A minibinder on the helical face of a ThsB TIR-like domain

The surface this binder covers is mostly helical, with exposed hydrophobic side chains lying among polar and charged ones. It belongs to a Thoeris protein ThsB TIR-like domain-containing protein from Gammaproteobacteria bacterium SG8_31, and the binder is a 71-residue miniprotein. However plausible they look, the structures and binding effects described here are computed, and none has been measured.

Target sequence: MSENDPFRIFPSHGWVKDDDYLRLFEYLESTTNFFYANVCDPEESPEGETVAQRRTRILEAMKQAEVLVLVSGMYDRHRQWLDFEIQAAKAHDVPIILVEPFGPQDAPAELKEKADQVVGWNSRTIEDAIRMSARHDDTKRFDVIEFDL

Starting binder: NKIKSIIYSLAEELEKKYKRQPSFFKNFLSKDIYNDPDLLERFISIFETFGEDAKELVKALRKALKKAESQ

Predicted complex (target, then binder):
């Protein structure tokens, strides 16, 4: 994908830089040809921002997002915020990619039911899920389209 | 309960306009929100992004919120 049209993603968060939140960016940035924009950076929340103001930021970001990347490993630590983010994504028809917990544990079945795709911690798998969910892109389909012109 | 019935009816009517979001409306209609002010506030915030289409539903939800907060 072109740097001129980055994927607009919402990485799930509880308004802090959780280790699992940060791990997602390490994986997305481990390749050279995946370009994304983070639509809701928790560091942009000023000190003293209210819960209602944070809800508004999530909702405005979700209107811009092409996909919610739901990092399940932090769900129990940030349940209320991640539940709101899931609800916001569903309200605005934003696809949800669930990333399984890092390590041997499975994501809760109730989260898997809410997701459009479920992936493990693999950079290509996550990036391919974003491409398919956000734009229904298949790089092989793009090559075929150019051939057919 | 009158407010529950009103909210349910308004939400079902709104769902008809937003056919691509059935998962959201199914989730909303299945929740017991009437003793949970936080959950009411969350859904009010979401429905406010629907603009005029959700105006009456938001009004009904705010009435339910006031009742929940007074208990």
């Amino acid at each position: 994908m072109s740097e001129n049209d980055p994927f607009r993603i919402f990485p799930s968060h509880g308004w802090v830089k959780d280790d699992d939140y940060l791990r997602l960016f390490e994986y997305l940035e481990s390749t050279t040809n995946f370009f994304y924009a983070n639509v809701c950076d928790p560091e942009e929340s000023p000190e003293g921002e209210t819960v209602a103001q944070r809800r508004t930021r999530i909702l405005e970001a979700m209107k811009q997002a092409e996909v919610l990347v739901l990092v399940s490993g932090m769900y129990d630590r940030h349940r209320q915020w991640l539940d709101f983010e899931i609800q916001a994504a569903k309200a605005h028809d934003v696809p949800i990619i669930l990333v399984e917990p890092f390590g041997p544990q499975d994501a809760p079945a109730e989260l898997k039911e809410k997701a459009d795709q479920v992936v493990g911690w693999n950079s290509r798998t996550i990036e391919d899920a974003i491409r398919m969910s956000a734009r229904h892109d298949d790089t092989k389909r793009f090559d075929v389209i150019e051939f057919d012109l | 309960n009158k407010i529950k019935s009103i909210i349910y009816s308004l939400a079902e009517e709104l769902e008809k306009k937003y056919k691509r979001q059935p998962s959201f409306f199914k989730n909303f209609l299945s929740k017991d929100i009437y003793n949970d002010p936080d959950l009411l506030e969350r859904f009010i915030s979401i429905f406010e992004t629907f603009g005029e289409d959700a105006k009456e539903l938001v009004k009904a939800l705010r009435k339910a919120l006031k009742k929940a907060e007074s208990q």

In the starting model, the binder's third helix lies across the target's Arg55, Leu59, Phe84, Gln87, Ala91 and His92. Its second helix and a nearby loop cover the area around the target's Lys90 and Ala91. Every change is made in the binder, on the running best, which at first is the starting design.

1. Phe47 to Tyr alters a third-helix residue with no steady contact with the target. Set against the running best, predicted binding favors the running best by a wide margin. The variant cannot be placed reliably on the target and is dropped. The contacts do not explain this, though the added hydroxyl might disturb the binder's own packing.

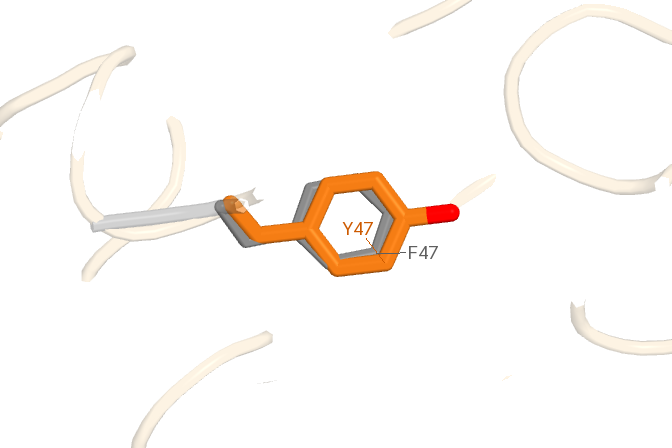
Phe47 to Tyr, laid onto the earlier pose, with the old side chain gray and the new one orange; target residues, blue in the close-ups, are too distant to appear here. In every panel, a dashed line is a polar contact in that particular model; the description keeps to bonds found in a majority of the models.

2. Phe24 to Ile replaces a second-helix ring that rests against the target's Lys90 and Ala91. Judged against the running best, the variant's predicted hold is far looser. No dependable binding arrangement emerges, and Phe24 stays. A shorter, branched side chain probably cannot cover the alanine and the lysine's hydrocarbon stem as a flat ring does.

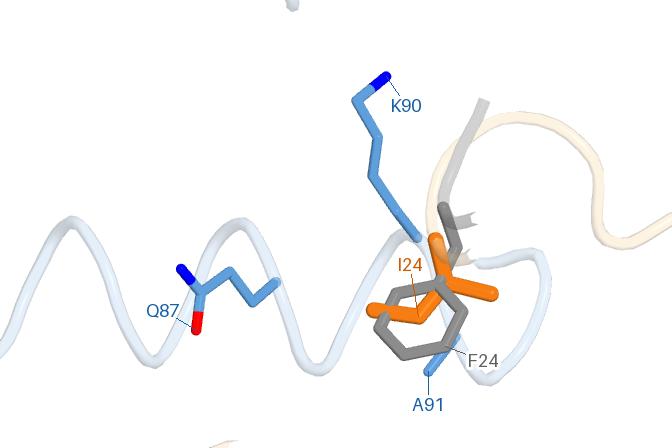
Phe24 to Ile, laid onto the earlier pose, with the target's Gln87, Lys90 and Ala91.

3. Phe43 to Met changes a third-helix residue that lies against the target's Gln87. In this variant, predicted recognition of the target is poorer than in the running best. Its position on the target is uncertain, and it is set aside. Methionine is hydrophobic too, but its flexible chain may be a poor substitute for a broad, rigid face.

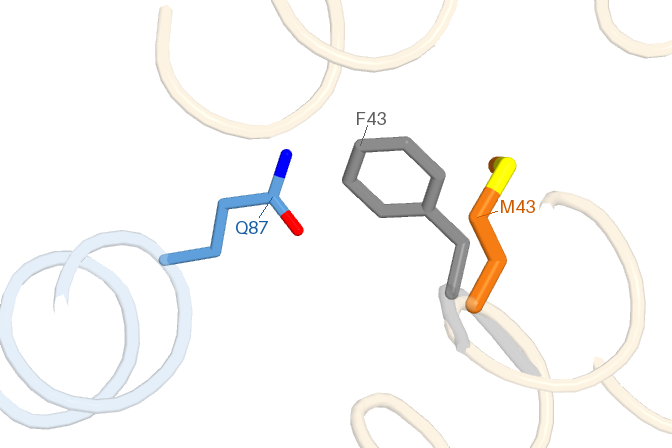
Phe43 to Met, with the target's Gln87.

4. Ile46 to Phe enlarges the third-helix residue that meets the target's Leu59, Phe84 and Gln87. In this model, the change appears to leave the binder much worse at binding. There is no trustworthy complex to inspect, but a ring may well be too bulky for the space between these target side chains. Ile46 is retained.

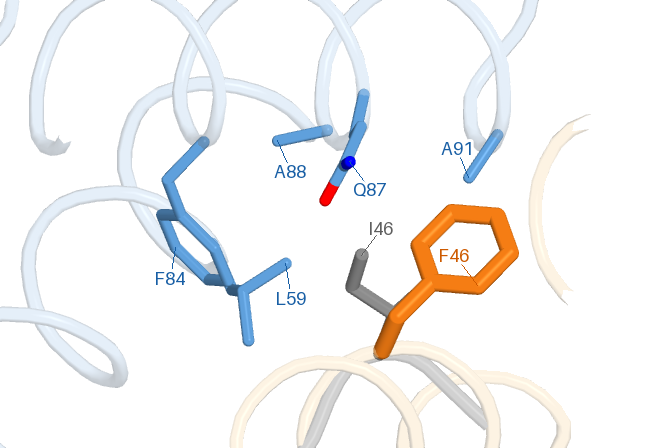
Phe46 in place of Ile46, laid onto the earlier pose, with the target's Leu59, Phe84, Gln87, Ala88 and Ala91.

5. Lys31 to Ala trims a loop residue that only grazes the target's Gln87. The computed comparison of binding gives the running best a large advantage. The variant finds no well-defined seat and is discarded. So slight a contact does not account for the result.

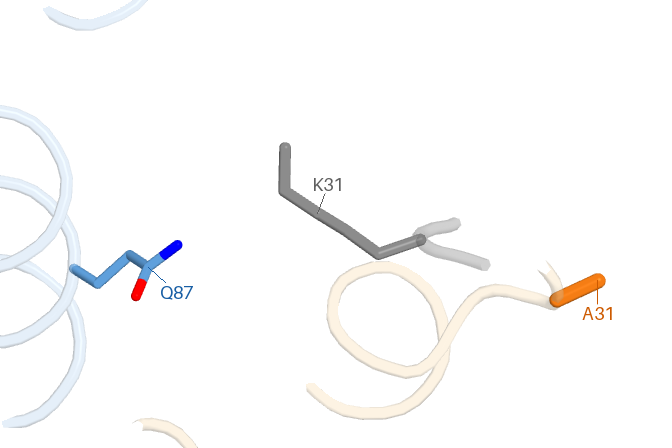
Lys31 to Ala, laid onto the earlier pose, with the target's Gln87.

6. Arg42 to Asp reverses a charge on the third helix, where the arginine lies against the target's Phe84 and the likewise positive Arg55. The variant's modelled grip is far firmer than that of the running best. Asp42 forms a salt bridge with Arg55 while still touching Phe84, and the binder's Ser45 now settles against Arg55 too. The likely reason is that one substitution both removes a repulsion and supplies an attraction. This variant becomes the running best.

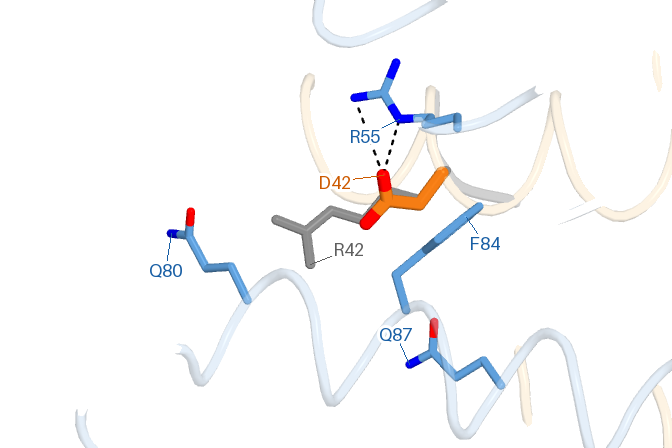
Arg42 to Asp, with the target's Arg55, Gln80, Phe84 and Gln87.

7. Glu41 to Ile replaces the neighboring acid, which also makes a salt bridge with the target's Arg55. Recognition of the target is predicted to be much poorer than in the running best. Ile41 still leans on Arg55, but the salt bridge is gone, as is the contact from the binder's Ser45. Hydrophobic contact with this arginine apparently cannot replace charge pairing, even with Asp42 next door. Glu41 stays.

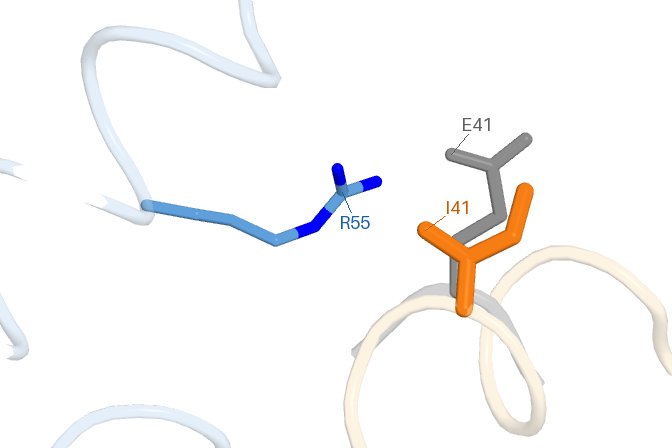
Glu41 to Ile, with the target's Arg55.

8. Phe50 to Tyr adds a hydroxyl to a third-helix ring that sits on the target's Ala91. In the model, this leaves the binder far less able to bind. Its placement becomes unreliable, and the change is not kept. A polar tip may be costly here, since it must give up water to approach the target.

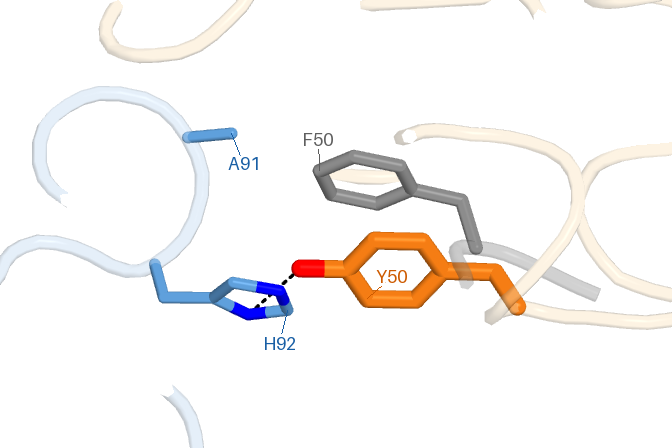
Phe50 to Tyr, with the target's Ala91 and His92.

9. Ile46 to Val removes one carbon from the side chain facing the target's Leu59, Phe84 and Gln87. On predicted binding, the running best comes out far ahead. No convincing docked arrangement is found, so isoleucine remains. Taken with the phenylalanine variant, this suggests a closely fitted site, which valine underfills and a ring overfills.

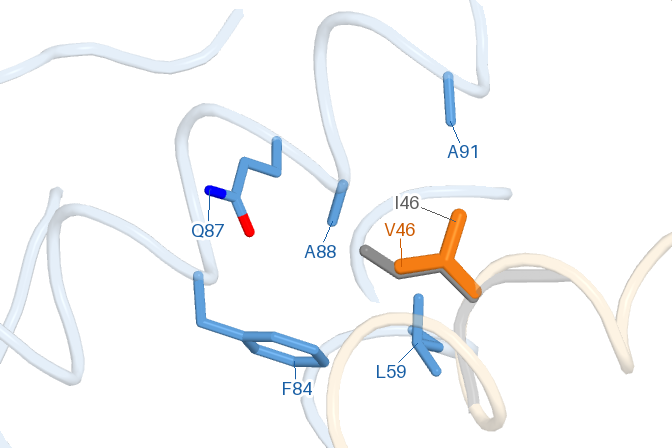
Ile46 to Val, laid onto the earlier pose, with the target's Leu59, Phe84, Gln87, Ala88 and Ala91.

10. Asn27 to Asp puts a negative charge on the second helix, where the asparagine has no lasting contact with the target. Compared with the running best, the variant's hold is expected to be firmer. Asp27 makes a salt bridge with the target's Lys90, and the binder shifts. Its Gln21 and Phe24 come to rest on the target's Ala91, while its Arg20 loses a hydrogen bond to that residue's backbone and its Phe28 leaves Lys90 and Ala91. The new charge pair probably drives the gain, though its effect cannot be separated from the repositioning. The change is carried forward alongside Asp42.

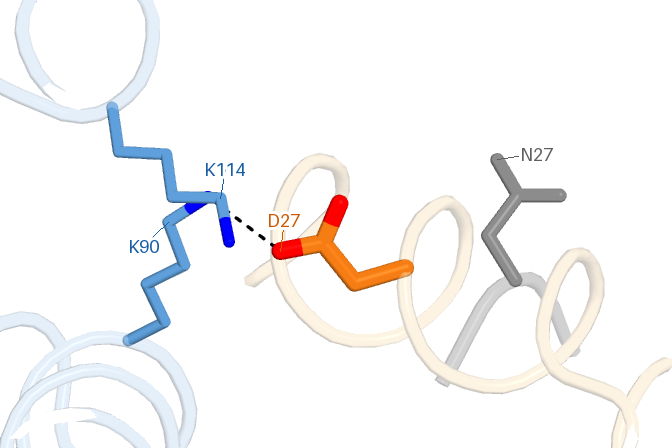
Asn27 to Asp, with the target's Lys90 and Lys114.

11. Ser23 to Gly removes a second-helix side chain that lies against the target's Lys90, at a position that also hydrogen-bonds to it. The variant's computed recognition of the target falls below that of the running best. Gly23 makes no steady contact, and the earlier arrangement returns: the binder's Arg20 and Phe28 regain their contacts, while Gln21 and Phe24 leave the target's Ala91. Serine seems to help Asp27 hold the shifted position, and glycine may also loosen the helix. Ser23 is kept.

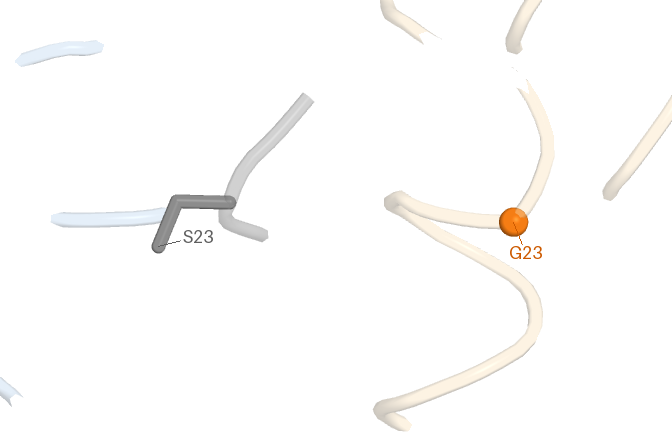
Ser23 to Gly, with the old binder laid onto the new pose and no target residue near enough to be drawn.

12. Phe50 to Tyr is now made with both aspartates present, the ring still resting on the target's Ala91. The change appears, in this model, to make the binder worse at binding. This time a contact can be read: Tyr50 hydrogen-bonds to the backbone of Ala91 in place of the phenylalanine's packing. That bond presumably fails to repay the lost nonpolar contact and the cost of stripping water from the hydroxyl. Phe50 stays.

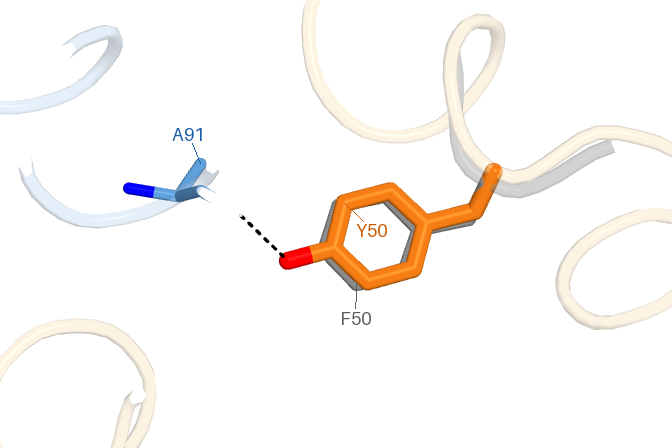
Phe50 to Tyr, with the target's Ala91.

13. Leu39 to Val shortens a third-helix residue that has no regular partner on the target. Between variant and running best, the predicted advantage in binding goes to the running best. Val39 makes no steady contact either, so the interface offers no explanation. The cause may lie within the binder, since valine suits a helix less well than leucine. The variant is dropped.

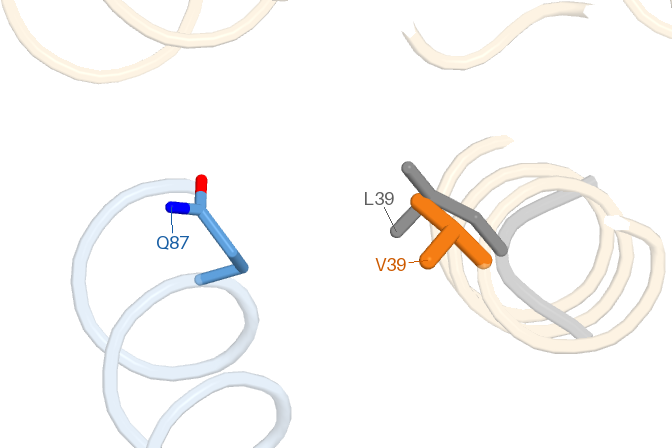
Leu39 to Val, with the target's Gln87.

14. Phe50 to Ile exchanges the ring on the target's Ala91 for a branched aliphatic group. Relative to the running best, the modelled hold is much looser. The binder no longer takes up a clear position, and the change is rejected. With the tyrosine results, this suggests that the site needs the reach and flat shape of a ring as well as a nonpolar tip.

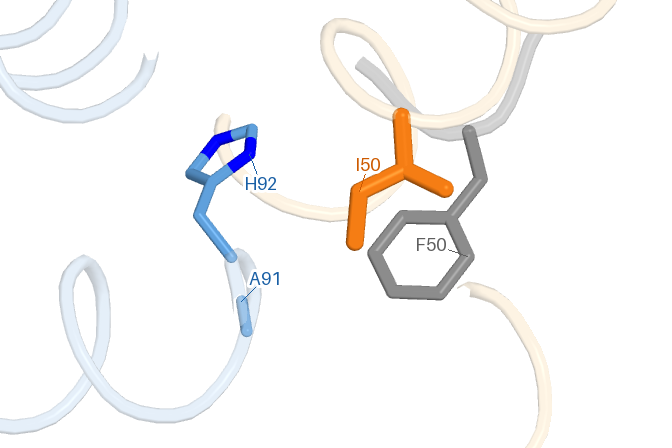
Phe50 to Ile, with the target's Ala91 and His92.

15. Phe43 to Met is tested in the design with both aspartates, where the ring still lies on the target's Gln87. Predicted recognition is far poorer in the variant than in the running best. Met43 only brushes Gln87, and the binder's Gln21 loses its contact with the target's Ala91. The ring therefore seems both to cover the glutamine and to steady the wider interface. Phe43 is retained.

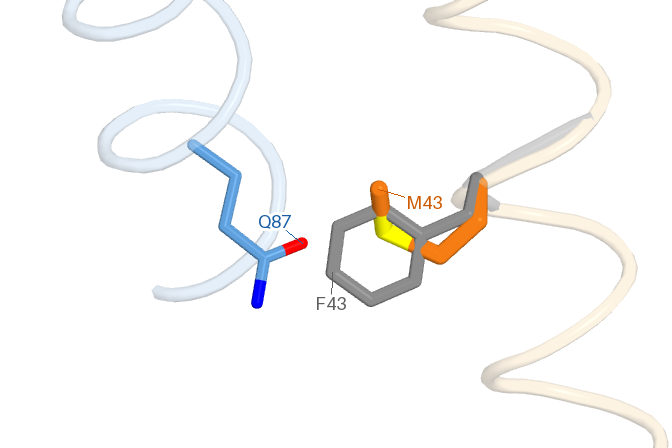
Phe43 to Met, with the target's Gln87.

16. Leu39 to Tyr puts a large aromatic group at the third-helix position where leucine makes no steady target contact. According to the model, the binder is left much worse at binding. Tyr39 gains no lasting contact, so again the interface does not explain the result. Since both a smaller and a larger residue fare worse, leucine may fit the binder's own packing, and it stays.

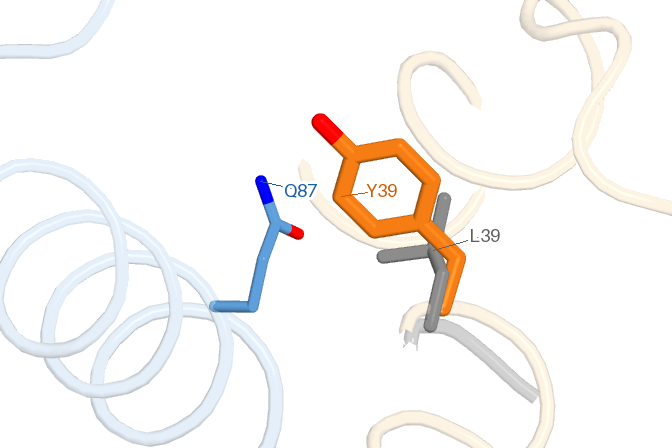
Leu39 to Tyr, with the target's Gln87.

17. Ile46 to Val is made with both aspartates in place, where the isoleucine touches the target's Phe84 and Gln87. The binding prediction strongly favors the running best over the variant. Val46 keeps Phe84 but no longer reaches Gln87, which supports the idea that isoleucine's extra carbon is needed to span the site. The change is not kept.

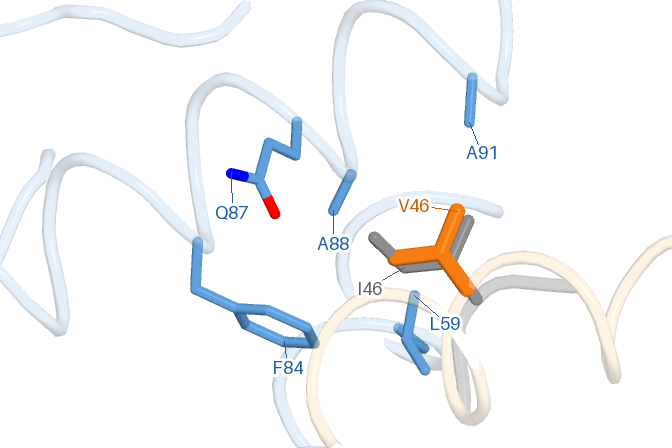
Ile46 to Val, with the target's Leu59, Phe84, Gln87, Ala88 and Ala91.

The best design overall is the one from trial 10, carrying Arg42 to Asp and Asn27 to Asp. It is predicted to bind far better than the starting design, and its interface is modelled with confidence.

Final binder: NKIKSIIYSLAEELEKKYKRQPSFFKDFLSKDIYNDPDLLEDFISIFETFGEDAKELVKALRKALKKAESQ

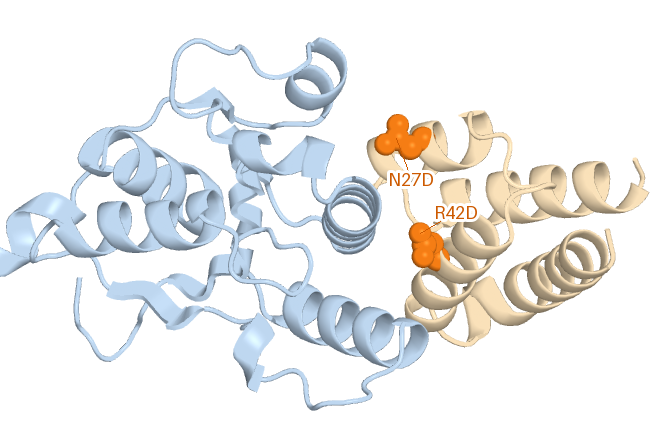
The whole final complex, with the target pale blue, the binder pale orange and the side chains that differ from the start as orange spheres.

For this target, the predictions favor a closely fitted hydrophobic center flanked by acids. The target's Arg55 is best met by the binder's Glu41 and Asp42, and its Lys90 by Asp27, with a hydrogen bond from Ser23. Between these, the binder needs isoleucine at 46 for the target's Phe84 and Gln87, and phenylalanine at 43 for Gln87, at 24 for Lys90 and Ala91, and at 50 for Ala91. The binder's Thr49, never varied, touches the target's Leu59 and Lys63 and hydrogen-bonds to its His92.

The same predictions argue against a positive or hydrophobic residue in place of the acids facing the target's Arg55. In the binder, they also disfavor glycine at 23, a larger or smaller residue at 46, aliphatic replacements for the contact rings and a hydroxyl at 50. The binder's Leu39, Phe47 and Lys31 are best left as they are on this evidence, although the first two make no steady contact and Lys31 ends up near the like charge of the target's Lys114.